Client: The target is the Halobacterial output domain-containing protein from Haloquadratum walsbyi.

Target sequence: MPSDIDSTDTHPSDSQDMVSSGDTFGVGIHITESDLQFIVHVPSDINSGWTDPTTFQKQIETIVWNHLEKSTILKRLANQYEVGTTVSLGRITLSSDGTVHNISLINVEEL

Starting nanobody: EVQLVESGGGLVQPGGSLRLSCAASGFTFNHYFMSWVRQAPGKGLEWVATIEQVGGDADYVDSVQGRFTISRDNAKKSLYLQMNSLRAEDTAVYYCARNAGGWLGESYYFDKRGQGTLVTVSS

Structure prediction before any mutation:
Amino acid sequence: MPSDIDSTDTHPSDSQDMVSSGDTFGVGIHITESDLQFIVHVPSDINSGWTDPTTFQKQIETIVWNHLEKSTILKRLANQYEVGTTVSLGRITLSSDGTVHNISLINVEEL
Amino acid sequence: EVQLVESGGGLVQPGGSLRLSCAASGFTFNHYFMSWVRQAPGKGLEWVATIEQVGGDADYVDSVQGRFTISRDNAKKSLYLQMNSLRAEDTAVYYCARNAGGWLGESYYFDKRGQGTLVTVSS
């Protein structure tokens, strides 16, 4: 009795598809006279599933500061970089359901 | 005194390749996004490509995406543009430019640029 091979539910591509979606955001700090501003660079081809821009920016910032030491980064930028400069901290790939697909952030030694 | 000095331009046939270089001095090179911009005969300046301060990620104008590669060597304070599959419409003076604002604004801006290097693509 031949086994009925159902290729629709156990394919390797199904597993890859579950982890490969999302949008990639640039993250950085802009230096002003009075403060250091967290900047999210939004891709022009962003998925329309994003419904609340304030919430995703806060979520992205939380992820970044969970991975980088905030006080060390901001102190170095304030002390060693010129006012008016925007400094990239890297990129995060995130889907609208909150799933993080990739984190590629700088090391503090690179600053 | 910020200085940016471009080199590597020349005459090349369509489909050919050139590599442009830019030597930077007078500022902390690895603190800035860097850009290439160009000016074709009878046209204004056109942004071509930008690279982030530590390298890796880059943005390109659509007309050069997949053909041009911007890169930098922060130890040598140098910026590069590898141009492949060149077309007649790539003919321009190419300028190396410093971009203080990064992603701010609706287009990249630059506060310093060099004297330029001429690229002519002609059959």

Consultant: All structures and binding changes here are computed predictions, not measurements.

Client: Does swapping in F33I and W103F reduce the binder's affinity?

Consultant: Yes, predicted affinity falls sharply. Originally, binder F33 rests against target S88, while W103 covers target G26, V27, H41 and S88 and hydrogen-bonds to H41. The variant cannot be placed reliably. Smaller side chains may cover this strand surface poorly, though either swap could be responsible. The start remains our reference.

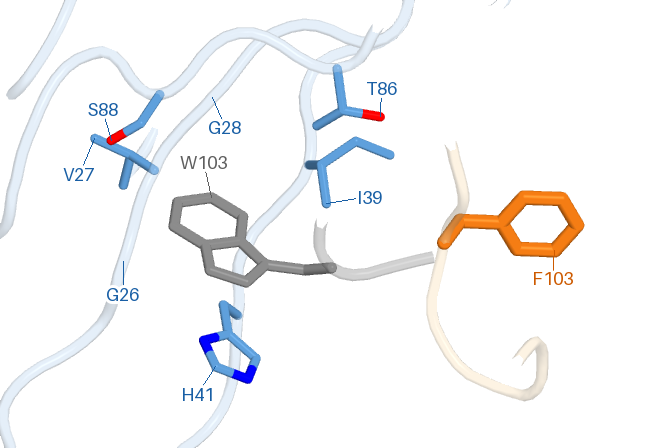
W103F overlaid on the earlier pose, with the old side chain gray, the new orange, and target residues including H41 and S88 blue. In every panel, a dashed line is a polar contact in that particular model; the discussion ignores those that don't recur across predictions.

Client: Do E52S and Y108M weaken the interaction?

Consultant: Yes, the modelled interaction weakens greatly, so neither stays. Binder E52 hydrogen-bonds to target S88, whereas Y108 only grazes target H41. Serine may be too short to reach S88, but the variant gives no dependable structure to confirm that.

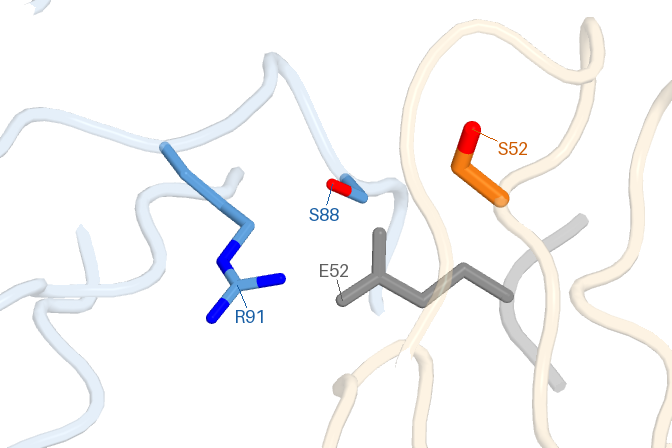
E52S beside target S88 and R91.

Client: Is binding worse or better with A100K and L104H?

Consultant: Much better, the prediction says, making this the reference. Binder position 100 keeps its backbone hydrogen bond to target T86, H104 gives up leucine's contact with target H30, and W103 loses its bond to target H41. These contacts don't explain the gain, and neither swap can be credited alone.

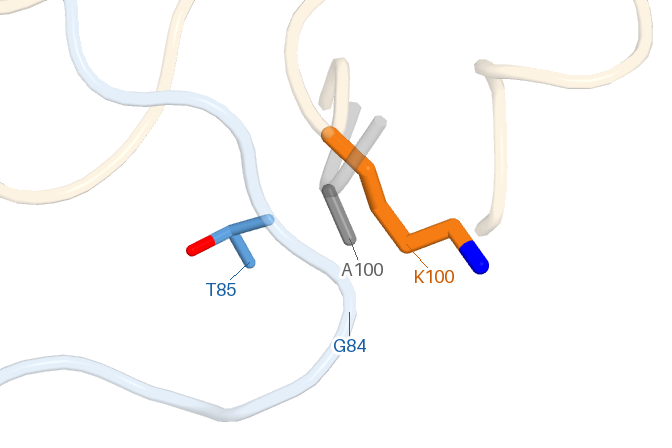
A100K beside target G84 and T85.

Client: Does N30R leave affinity unchanged?

Consultant: No, predicted affinity rises, and R30 joins the reference. In CDR1, asparagine has no stable partner, while arginine just brushes target E110 and L111. The benefit may be indirect: binder V54 now meets target E110, and Q53 gains a hydrogen bond to target T86's backbone, though it packs less against S88.

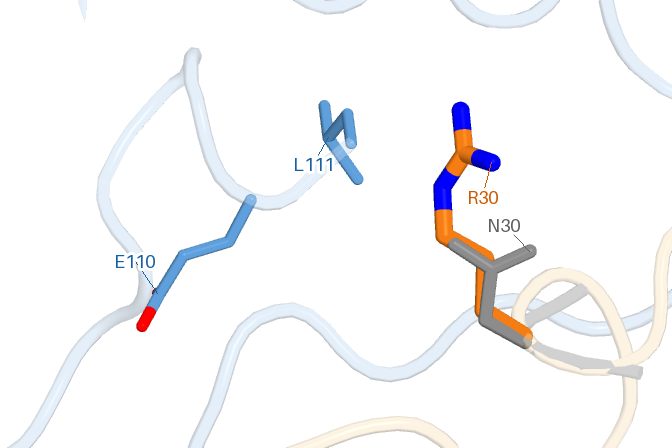
N30R beside target E110 and L111.

Client: Tighter or looser binding after D57M?

Consultant: Neither, really, by prediction, so D57 stays. This CDR2 aspartate forms a salt bridge with target R91; methionine instead lies against target T24, F25 and G26. Binder E52 and D59 also lose their bridges to R91, while new hydrogen bonds form nearby. Gains and losses plausibly cancel.

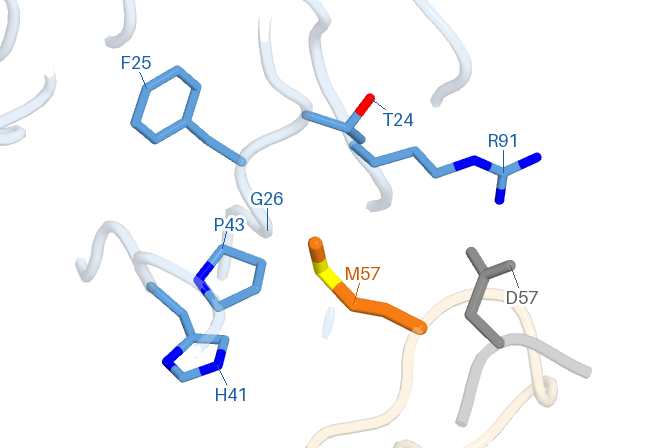
D57M with target T24, F25, G26 and R91.

Client: Does Q53T reduce affinity?

Consultant: Yes, computed affinity drops steeply, and Q53 is kept. This CDR2 glutamine hydrogen-bonds to the target backbone at T86 and S88 and leans on V87. Threonine retains only the S88 bond, probably being too short to span the strand. Binder D57's bridge to target R91 also disappears.

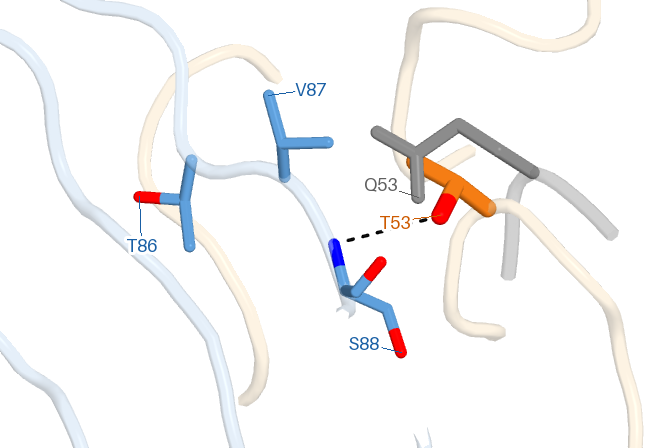
Q53T along target T86, V87 and S88.

Client: Do V54F and G55L weaken the interaction?

Consultant: No, it is predicted to tighten, and both enter the reference. Where valine meets only target E110, F54 reaches V87, I106, E110 and L111. L55 adds contact with target L105 and I106, where glycine has none, and binder R30 now hydrogen-bonds to the target backbone at E110 and L111. Together, the larger CDR2 side chains probably bury this hydrophobic patch better.

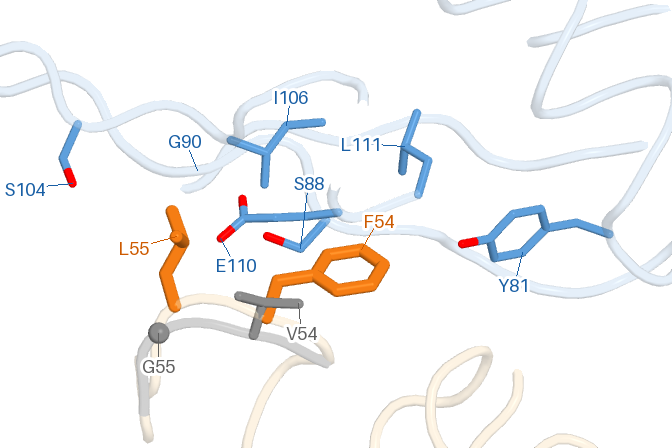
V54F and G55L with target I106, E110 and L111.

Client: Does binding get worse or better with D59Q and G101N?

Consultant: Neither is expected, so the reference stands. Binder position 59 trades a hydrogen bond with target H41 for simple packing. Position 101 bonds to target T86 through its backbone, which asparagine can supply as glycine does.

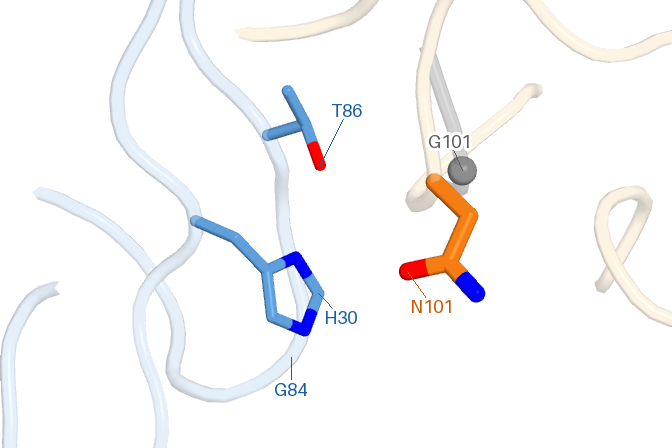
G101N near target H30, G84 and T86.

Client: Do Y32A and N99S leave affinity intact?

Consultant: No, predicted affinity drops, and both are set aside. Alanine cannot make Y32's hydrogen bond to target E82, and serine loses N99's faint contact with target T85. Binder K100 and G101 also lose contacts with target T85 and T86, respectively, suggesting that CDR3 sits less securely.

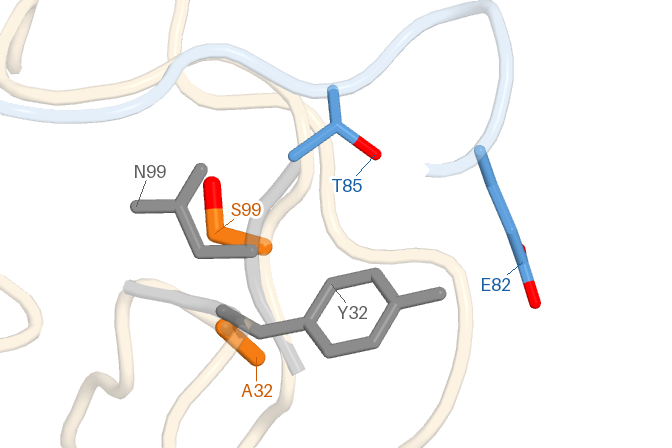
Y32A and N99S with target E82 and T85.

Client: Tighter or looser after R30W?

Consultant: Looser, as modelled, so R30 stays. Tryptophan gives up arginine's bonds to the target backbone at E110 and L111 and merely skims Y81. Binder Y32 and K100 lose their hydrogen bond and salt bridge to target E82, although H31 gains a bond there. A long, flexible donor seems better suited to position 30.

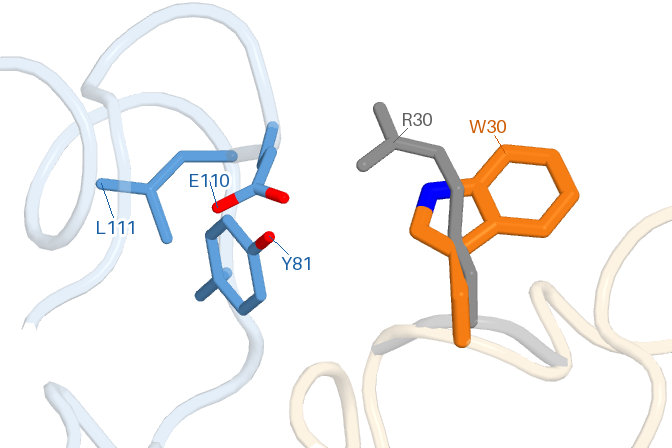
R30W with target Y81, E110 and L111.

Client: Do Y32S and L55Y reduce affinity?

Consultant: Yes, expected affinity decreases, leaving the reference unchanged. Serine loses the bond to target E82. Y55 touches target G90 and I106 and hydrogen-bonds to E110 and I106's backbone, but binder F54 loses contact with target V87 and E110. Tyrosine may crowd its neighbour, or losing Y32 may be enough.

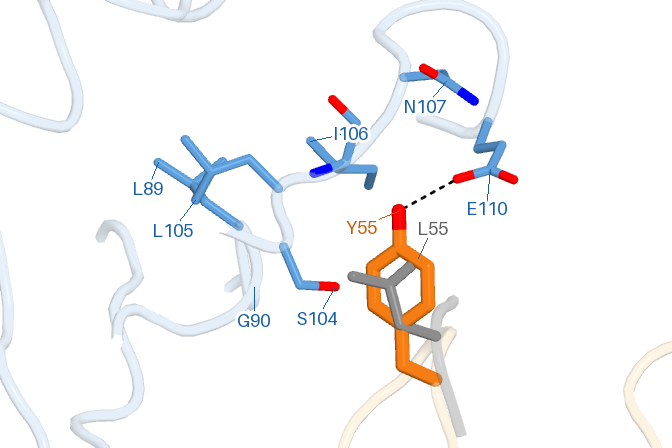
L55Y among target G90, L105, I106 and E110.

Client: Do F54R and W103E weaken the interaction?

Consultant: Yes, severely in the prediction, so neither is kept. No trustworthy bound arrangement emerges. In the reference, F54 covers the target's patch around I106, and W103 lies across target G26 to G28. Burying charges there is probably costly, though the swaps' effects cannot be separated.

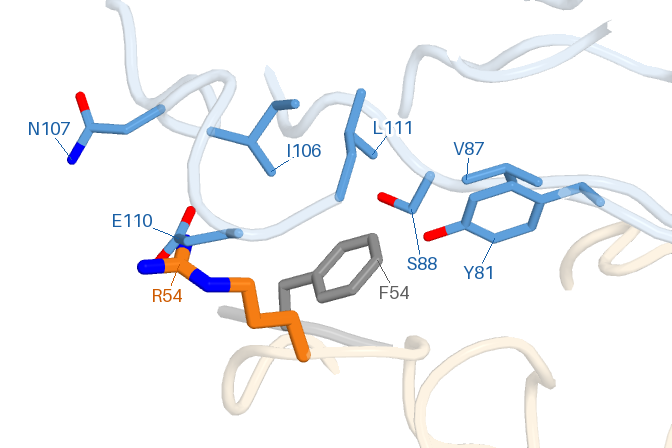
F54R overlaid on the earlier pose, near target V87, I106, E110 and L111.

Client: Worse or better with F54W and G102Y?

Consultant: Far worse, by prediction, and the reference holds. W54 keeps phenylalanine's partners and adds a bond to target S88's backbone. Y102 meets target H30, I39 and T86, where glycine scarcely reaches T86. Binder R30's bond to target L111 and F33's contact with target V87 vanish, but the contacts don't explain so large a drop.

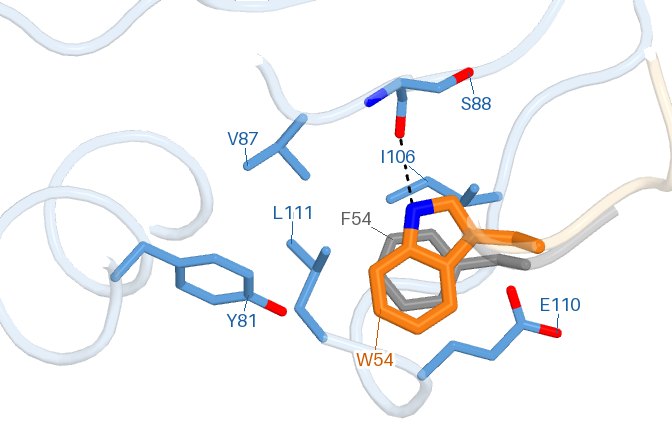
F54W among target V87, S88, I106 and L111.

Client: Is affinity intact after F33K and F54Y?

Consultant: No, computed affinity plunges, so both phenylalanines stay. The variant's placement is uncertain. Binder F33 normally lies along target T86, V87 and S88; lysine replaces that ring with a charge, while Y54 adds a hydroxyl to a ring facing mostly hydrophobic partners. Either could disrupt packing.

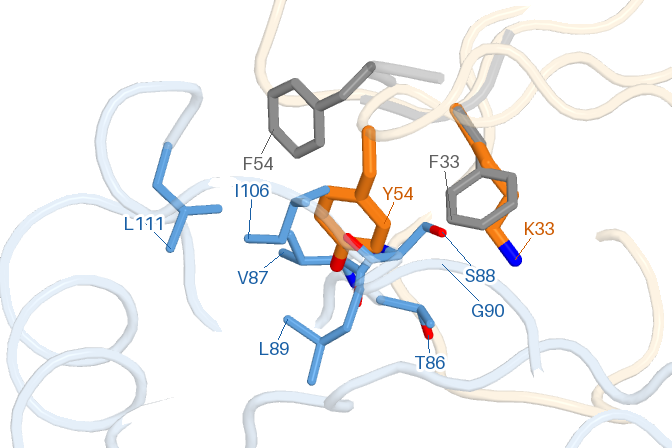
F33K and F54Y overlaid on the earlier pose, near target T86, V87, S88 and I106.

Client: Tighter or looser with Q53H?

Consultant: Looser is the prediction, so glutamine remains. Histidine keeps contact with target V87 and the bond to S88's backbone but, like threonine, misses T86. Binder F33 and F54 also slip off target V87. Glutamine's flexible amide seems to fit this strand better than either replacement.

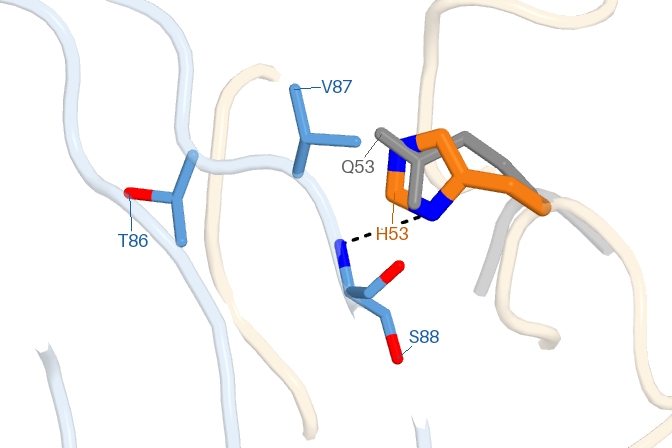
Q53H along target T86, V87 and S88.

Client: Do K100Q and W103M reduce affinity?

Consultant: Yes, predicted affinity decreases greatly, and neither is adopted. Binder K100 forms a salt bridge with target E82, lies against G84 and T85, and hydrogen-bonds to T86; neutral glutamine retains only G84. M103 holds none of tryptophan's contacts. Losing the charge, the broad ring or both probably unseats CDR3.

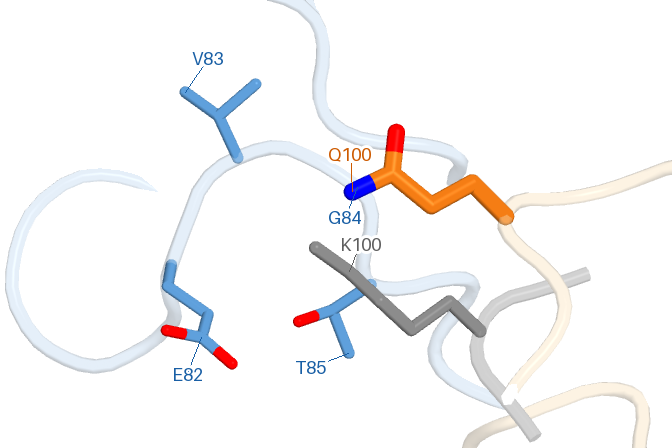
K100Q beside target E82, G84 and T85.

Client: Which design is best overall, and what does this target want?

Consultant: The best carries N30R, V54F, G55L, A100K and L104H, and is predicted to bind far better than the start.

Its sequence: EVQLVESGGGLVQPGGSLRLSCAASGFTFRHYFMSWVRQAPGKGLEWVATIEQFLGDADYVDSVQGRFTISRDNAKKSLYLQMNSLRAEDTAVYYCARNKGGWHGESYYFDKRGQGTLVTVSS

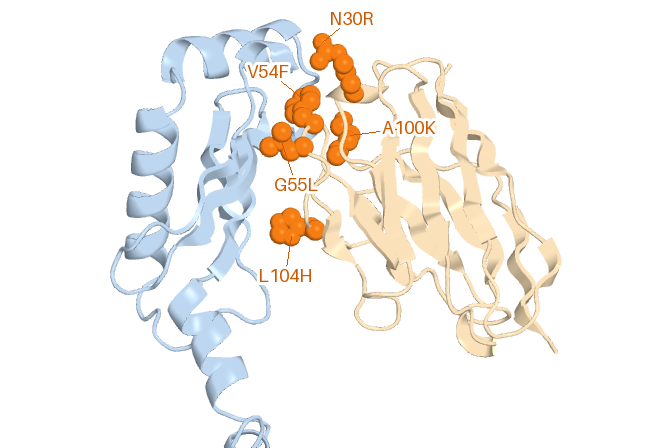
The final complex, target pale blue and binder pale orange, with side chains changed from the start as orange spheres.

Consultant: The predictions favor a binder that grips the target's T86 to S88 strand through glutamine at 53 and the backbone of 100 and 101. Around that, they favor hydrophobic cover: phenylalanine at 33 along the same strand, tryptophan at 103 over target G26 to G28 and H41, and phenylalanine at 54 with leucine at 55 around target I106. At the edges, they favor tyrosine at 32 and lysine at 100 facing target E82, and arginine at 30 reaching the target's C-terminal backbone.

Binder positions 57, 59 and 101 appear to tolerate the swaps tried. The predictions argue against replacing Q53 or R30, shrinking Y32 or W103, putting charges at 33, 54 or 103, and adding bulk merely to gain contacts. Apart from those for Q53 and R30, these warnings rest on paired swaps, so each position's share remains uncertain.